# Side-chain swaps in a minibinder against a Rudanella DUF596 protein

The target is a DUF596 domain-containing protein from Rudanella, possibly just one domain of it.

Target sequence: MISKASLDKIITCFLYQDLEHLWFKTERWDFYDFPQTISEDYHQRVQLFCYVLEHILNDNLAVLAKNGVFLVGSPTEQANLFQKAFPADEATWDEHSAYWWFLDECPGSIVWYIEDDNGGVLTTPVGDGRFYYWP

Starting minibinder: MSKIKITPEVVKEIVDESKEALEKIKQYEDFDPELVSLLKGAIDALEDENYTNNDFTKVQILLNKAFINVRELAAKEKEAKQ

Modelled complex:
Amino acid sequence: MISKASLDKIITCFLYQDLEHLWFKTERWDFYDFPQTISEDYHQRVQLFCYVLEHILNDNLAVLAKNGVFLVGSPTEQANLFQKAFPADEATWDEHSAYWWFLDECPGSIVWYIEDDNGGVLTTPVGDGRFYYWP
Amino acid sequence: MSKIKITPEVVKEIVDESKEALEKIKQYEDFDPELVSLLKGAIDALEDENYTNNDFTKVQILLNKAFINVRELAAKEKEAKQ
Repeated sequence: MISKASLDKIITCFLYQDLEHLWFKTERWDFYDFPQTISEDYHQRVQLFCYVLEHILNDNLAVLAKNGVFLVGSPTEQANLFQKAFPADEATWDEHSAYWWFLDECPGSIVWYIEDDNGGVLTTPVGDGRFYYWP
Repeated sequence: MSKIKITPEVVKEIVDESKEALEKIKQYEDFDPELVSLLKGAIDALEDENYTNNDFTKVQILLNKAFINVRELAAKEKEAKQ
């Protein structure tokens, strides 16, 4: 969908952020060097969001959770939950606060793997020396 | 297998975004002054030519907290007007 370089840049700037940040990064075609037409079309922005999210999950950088429970399914299946959950058109999306939608309505929130416990703040042990970071 | 590479261009973007968040958070009377202080310190460390991956991680974590704080304060302000 986009170049490896663009994808890596989005993911690097998105590290340890919540999912609303990823949505706003899909507007930044100029900085992330991907086609402007993706940022101009609601459906293509949703596609890019889900594409990046799927890649993050495939690379084991993060997991998804809802109400403290990790989502089940493959990275592709979980990304498809987001594609289905986004409002069907831009007009319906514009009736929502992005903050509220990502807080309460979307299928899950992102939980990052992190090597340091961040002083115990918003972290829980994975069990293998890493920590889950709950942004 | 390679870890994500933090480039000077990425560092500059994150520093710029973090400074913008600092300016926005200060527009609210009830902003968290400790969060502002911590983020300022983290930005200074990331701007040092010898920055580390930990310096980047700290800015990312604090930037997310700042963004959440701004969104919460903005939501409270909007609710109070309805």

All structures and effects described here come from computation, not from experiment.

## Helix 3 and the target surface from Tyr16 to Glu20

The first mutant is E17D/N64R. The binder's Glu17, in helix 1, only grazes target Lys25, while its Asn64, in helix 3, rests on target Gln17 and hydrogen-bonds to the backbone of Asp18. Computed binding is essentially unchanged, so the starting design remains the incumbent, the best so far. Asp17 finds no lasting partner. Arg64 lies against the target's Asp18 and Pro135 and forms a salt bridge with Asp18, which may simply make up for the lost backbone bond.

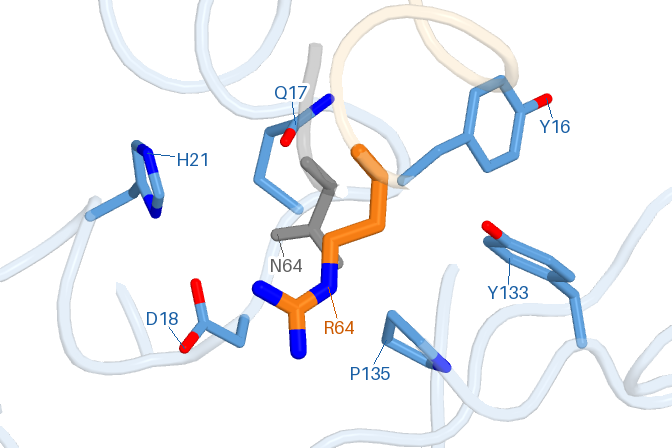
The N64R swap near target Gln17, Asp18 and Pro135, with the old side chain in gray, the new one in orange and target residues in blue. Each close-up shows one of several predicted models, with close polar atoms joined by dashes; the text counts only contacts that most of the models share.

T57V replaces a helix 3 threonine that leans on target Tyr16. The swap is predicted to be harmless, and the incumbent stays. Valine has much the same shape and meets the same ring, suggesting that the hydroxyl contributes little.

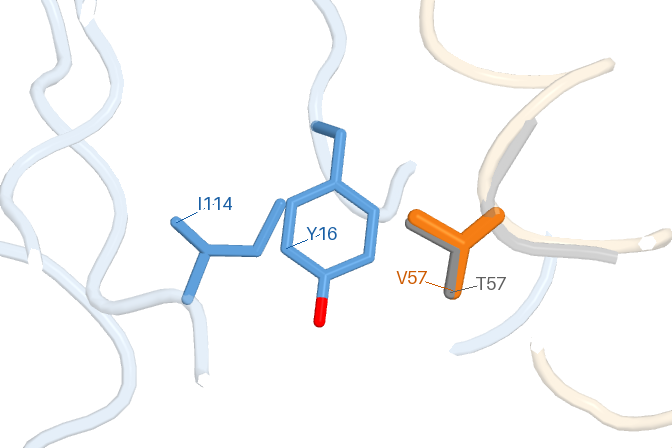
T57V with target Tyr16 and Ile114.

R71S/E72P alters neighbors farther along helix 3. Arg71 forms salt bridges with the target's Asp18 and Glu20 and touches its Tyr99, which Glu72 merely brushes. Computed binding goes down, and the pair is dropped. Ser71 hardly reaches Glu20, and Pro72 has no steady contact. Proline lacks the amide hydrogen a helix relies on, so strain may be a cause, but its effect cannot be separated from the loss of the arginine.

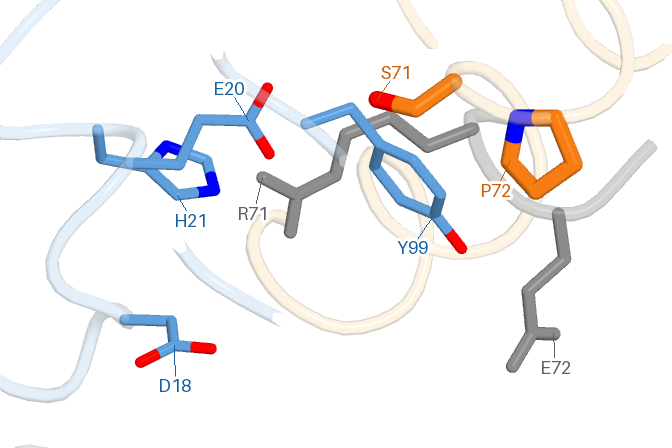
R71S/E72P beside target Asp18, Glu20, His21 and Tyr99.

Q60R/R71E pairs a charge reversal at Arg71 with a swap at the binder's Gln60. This glutamine hydrogen-bonds to the target backbone at Cys13 and Leu15, lies against Tyr16, and bonds through its own backbone to Gln17. The mutant is predicted to bind far more weakly and is discarded. Arg60 keeps those bonds but brings a positive charge close to target Lys25. Glu71 loses the salt bridges and puts an acid near an acidic patch. Repulsion at either site could be responsible.

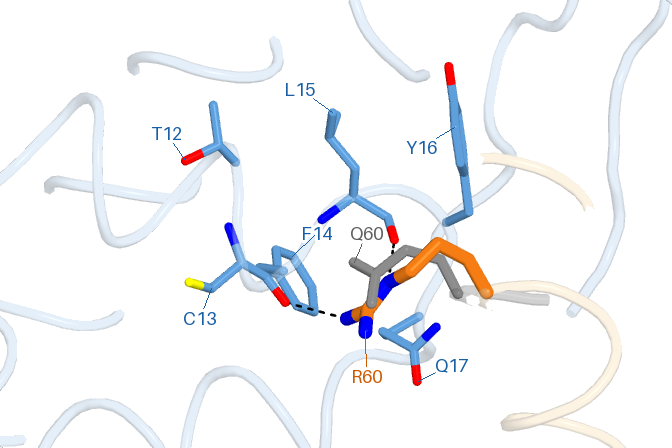
Q60R along the target stretch from Thr12 to Gln17.

## Helix 1 against target Cys13

V10F enlarges a helix 1 valine that sits against target Cys13. Computed binding falls sharply, so valine stays. The ring touches the target's Lys9, Thr12 and Cys13, but the binder's Glu9 no longer nestles against Lys9 and Phe31, and its Glu13 trades a salt bridge with Arg28 for one with Lys9. Phenylalanine is probably too bulky here, gaining contact at the expense of its neighbors.

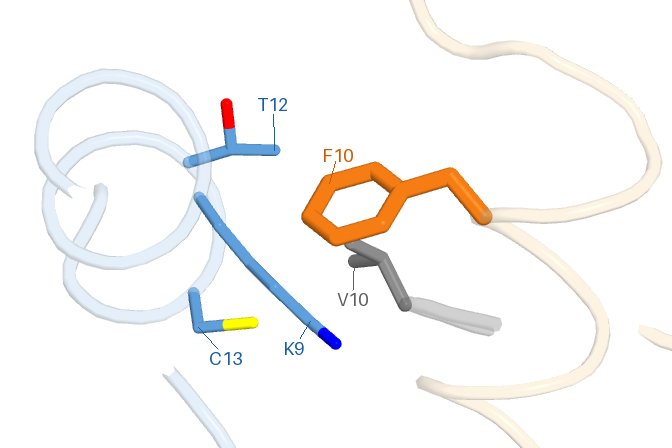
V10F facing target Lys9, Thr12 and Cys13.

## Helix 3 near target His21 and Tyr133

F67K/R71A replaces the binder's Phe67, which rests on target His21, along with the salt-bridging Arg71. The predicted effect is neutral, and the incumbent stands. Lys67 still lies on His21, though near the like charge of target Lys25, and Ala71 makes no lasting contact. Either the Arg71 salt bridges matter less than they appear to, or replacing Phe67 offsets their loss.

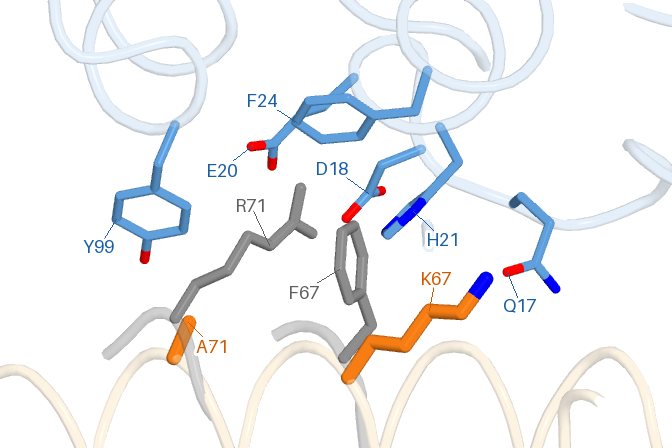
F67K/R71A with target Asp18, Glu20, His21, Phe24 and Tyr99.

In I61T, the helix 3 isoleucine touching target Tyr133 becomes smaller and more polar. Computed binding holds steady, and the swap is not kept. Threonine still reaches Tyr133, so a modest branched side chain seems sufficient.

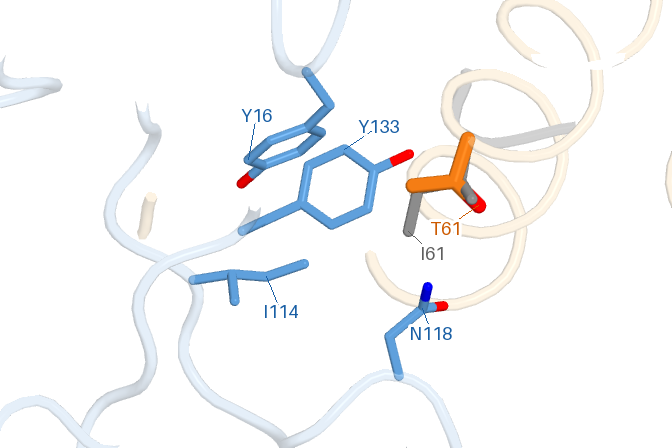
I61T among target Tyr16, Ile114, Asn118 and Tyr133.

N64I/R71N changes both binder residues that bond to target Asp18: Asn64 to its backbone and Arg71 to its side chain. The combination is predicted to be very harmful and is set aside. Ile64 only skims the surrounding target residues, and Asn71 just grazes Tyr99. Isoleucine cannot hydrogen-bond through its side chain, and leaving Asp18 without either partner is a plausible cause, although neither swap is tested alone.

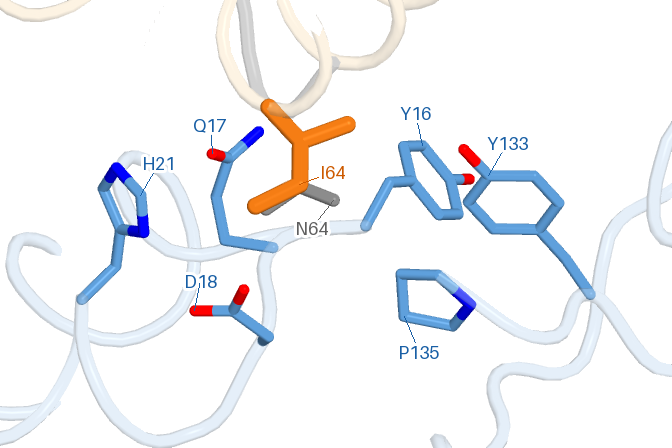
N64I surrounded by target Tyr16, Gln17, Asp18, His21, Tyr133 and Pro135.

F67Q returns to the phenylalanine on target His21, this time as a single swap. Computed binding goes up, and this mutant becomes the incumbent. Gln67 keeps the contact with His21, and a polar amide may suit that histidine better than a hydrophobic ring does. Far away, the binder's Met1 and Ser2 gain hydrogen bonds to target Lys4 and Asp59, respectively, while its Ile4 leaves Thr12. The local contacts do not explain those changes.

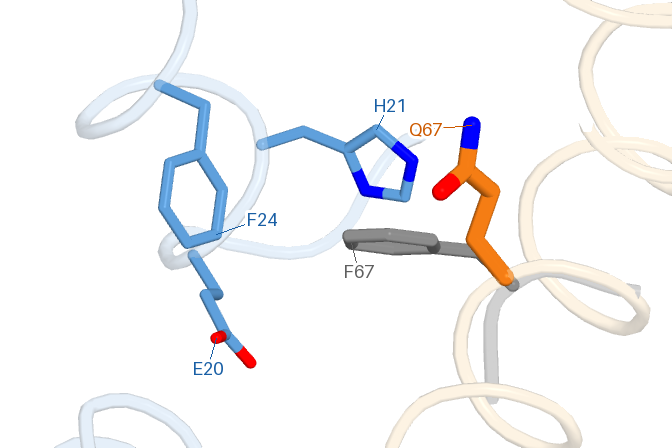
F67Q next to target Glu20, His21 and Phe24.

## Polar contacts on both helices

E9Q removes the charge from a helix 1 glutamate that forms a salt bridge with target Lys9 and lies against Lys9 and Phe31. Predicted binding is much the same, so Glu9 remains. Gln9 touches both residues and hydrogen-bonds to the lysine, which apparently serves as well as the charge pair.

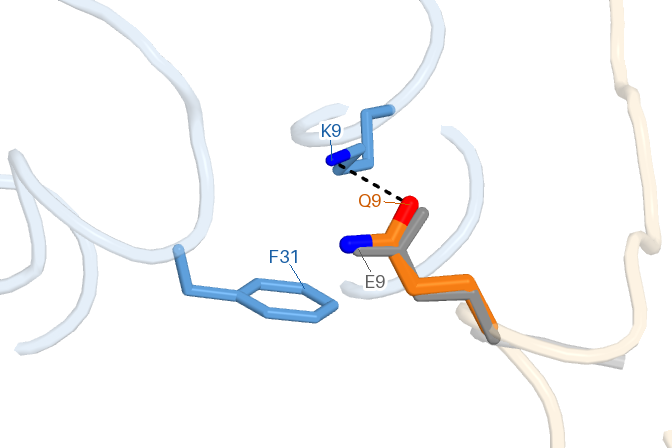
E9Q with target Lys9 and Phe31.

N64Q/R71H revisits the binder's partners for target Asp18. In the incumbent, Asn64 also hydrogen-bonds to target His21, and Arg71 still bridges Asp18 and Glu20. These swaps are predicted to be harmless, but they do not displace the incumbent. Gln64 preserves the bonds to the Asp18 backbone and His21 and adds one to the Asp18 side chain. His71 hydrogen-bonds to Glu20 and touches Tyr99. Unlike N64I/R71N, this pair keeps polar partners on the acidic patch, which may be why it is tolerated.

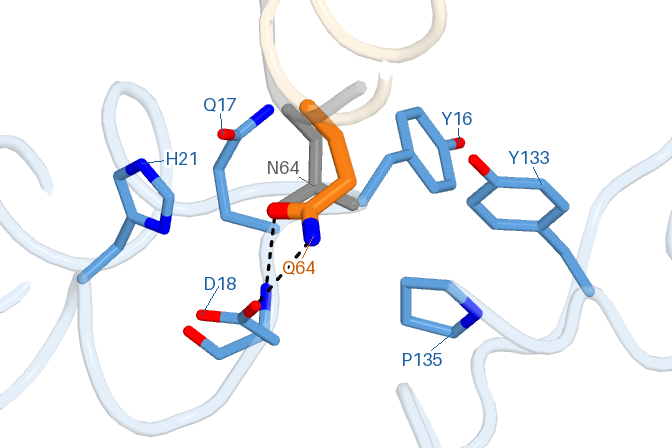
N64Q near target Gln17, Asp18, His21 and Pro135.

I68K puts a charge on helix 3, where Ile68 has only glancing contact with the target's Asp18 and Pro135. Computed binding hardly moves, and the incumbent is retained. Lysine likewise only brushes these residues and Tyr99, forming no salt bridge, so it probably has little to add.

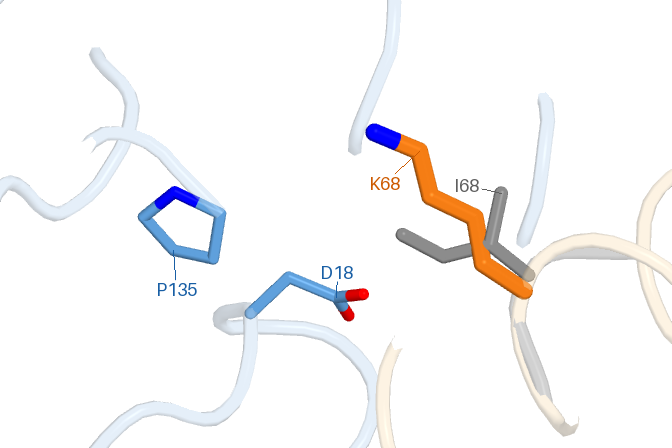
I68K beside target Asp18 and Pro135.

E13P replaces a helix 1 glutamate that forms a salt bridge with target Arg28 and rests on Phe31. This mutant is predicted to bind more weakly and is not kept. The binder shifts on the target, with Pro13 meeting Lys9, Cys13, Phe31 and Tyr32. The salt bridge disappears, as do the hydrogen bonds from the binder's Met1 and Ser2. Both the lost charge and proline's distortion of the helix could contribute.

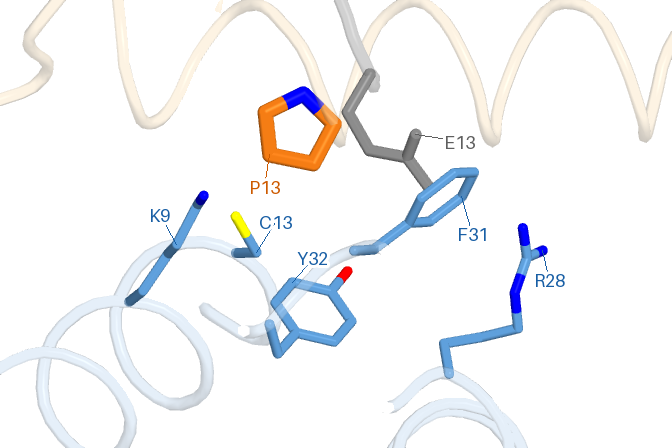
E13P among target Lys9, Cys13, Arg28, Phe31 and Tyr32.

Q60L makes position 60 hydrophobic. The incumbent's Gln60 hydrogen-bonds to the target backbone at Thr12, Cys13 and Leu15 and lies against Tyr16. The prediction shows no real change, and glutamine stays. Leu60 gives up the side-chain bonds but fits against Leu15 and Tyr16 and keeps its backbone bond to Gln17. Hydrophobic contact seems able to stand in for hydrogen bonding here.

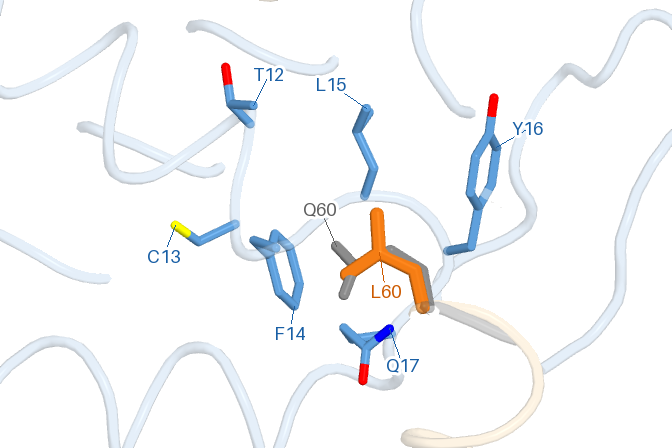
Q60L against target residues Thr12 through Gln17.

## The N-terminal loop and the far end of helix 3

K5E/I68K combines a charge reversal in the binder's N-terminal loop with the lysine tried earlier. Lys5 hydrogen-bonds through its backbone to target Thr12, and Ile68 grazes Asp18 and Pro135. The mutant is predicted to bind more tightly and takes over as the incumbent, carrying F67Q with it. Since I68K alone was neutral, K5E or the combination is the likely source of the gain. The contacts do not show why: Glu5 scarcely meets Thr12 and Lys68 remains peripheral, although the binder's Met1 now rests on target Asp59.

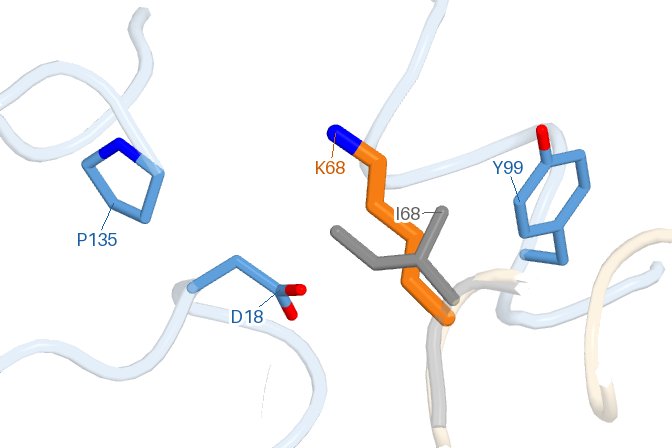
I68K, from the K5E/I68K mutant, with target Asp18, Tyr99 and Pro135.

Q67S shortens the binder's Gln67, which both lies against target His21 and hydrogen-bonds to it. The swap is predicted to be helpful and joins the incumbent. Ser67 keeps only the hydrogen bond, while the binder's Ile61 gains contact with target Asn118 and its Glu72 bonds to Tyr99. A smaller polar side chain may let helix 3 settle more closely while still satisfying the histidine.

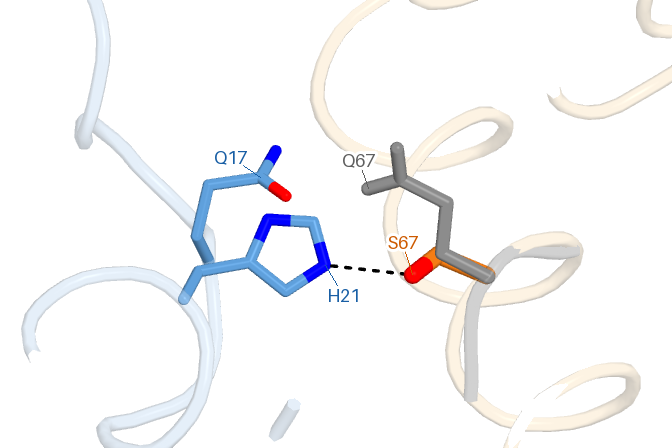
Q67S near target Gln17 and His21.

E72S shortens the helix 3 glutamate that now touches and hydrogen-bonds to target Tyr99. Computed binding stays level, and Glu72 is retained. Serine makes both kinds of contact, suggesting that this site has no need for a negative charge.

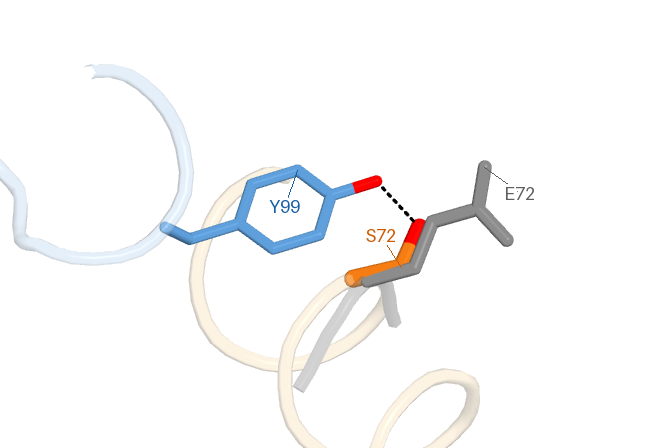
E72S with target Tyr99.

S2D/R71K alters opposite ends of the interface. The binder's Ser2 hydrogen-bonds to target Asp59 through both side chain and backbone, while Arg71 bridges Asp18 and Glu20 and bonds to His21. Computed binding drops, and the incumbent stands. Asp2 has no stable contact, and the binder's Met1 and Lys3 lose their backbone bonds to target Lys4 and Asp8. Lys71 keeps the salt bridge to Glu20 but not to Asp18. Repulsion from Asp59 may dislodge the loop, though either swap could carry the cost.

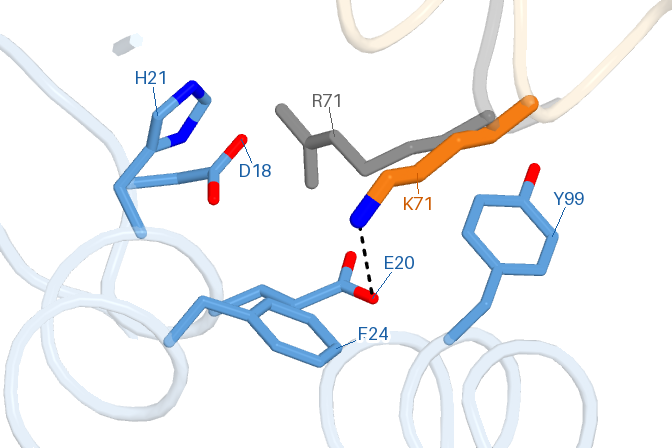
R71K among target Asp18, Glu20, His21, Phe24 and Tyr99.

## What this target wants from a binder

The best design carries K5E/F67S/I68K, having reached Ser67 by way of glutamine. It is predicted to bind far more tightly than the starting design, with a confidently modelled interface.

Final sequence: MSKIEITPEVVKEIVDESKEALEKIKQYEDFDPELVSLLKGAIDALEDENYTNNDFTKVQILLNKASKNVRELAAKEKEAKQ

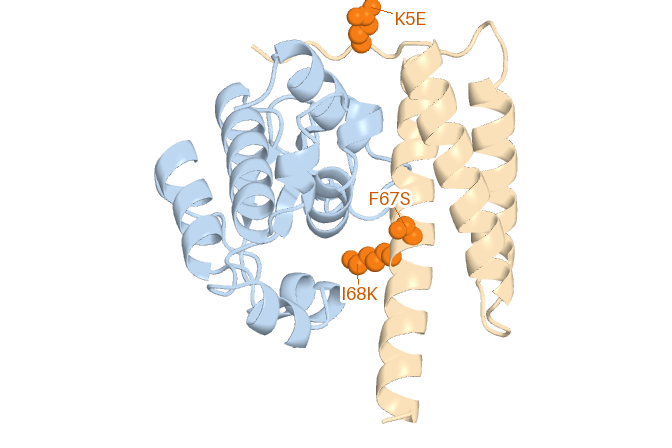
The final complex, with the target in pale blue, the binder in pale orange and the side chains that differ from the start as orange spheres.

On helix 3, the predictions favor a small polar residue at position 67 to hydrogen-bond with target His21. They favor a hydrogen-bond donor at 64, near target Asp18, where asparagine serves and mutants carrying glutamine or arginine do about as well. Arg71 complements target Asp18 and Glu20, but its own contribution is uncertain, since it was only ever swapped alongside another residue. Position 60 accepts glutamine or leucine, and modest branched side chains suffice at 57 and 61, against target Tyr16 and Tyr133. Glutamate or serine at 72 can bond to target Tyr99. Just beyond, the binder's untested Ala75, Lys76 and Glu79 meet target Trp100.

On helix 1, the predictions favor compact valine at 10 against target Cys13, glutamate at 13 for Arg28, and glutamate or glutamine at 9 for Lys9. In the N-terminal loop, they favor keeping Ser2 beside target Asp59 and using Glu5, at least in the company of Lys68.

The predictions argue against a bulky ring at position 10 and proline at 13. With less certainty, because each came with a second swap, they also disfavor proline at 72, isoleucine at 64, and like charges brought together: arginine at 60 near target Lys25, or an acid at 2 or 71 facing the target's own acids.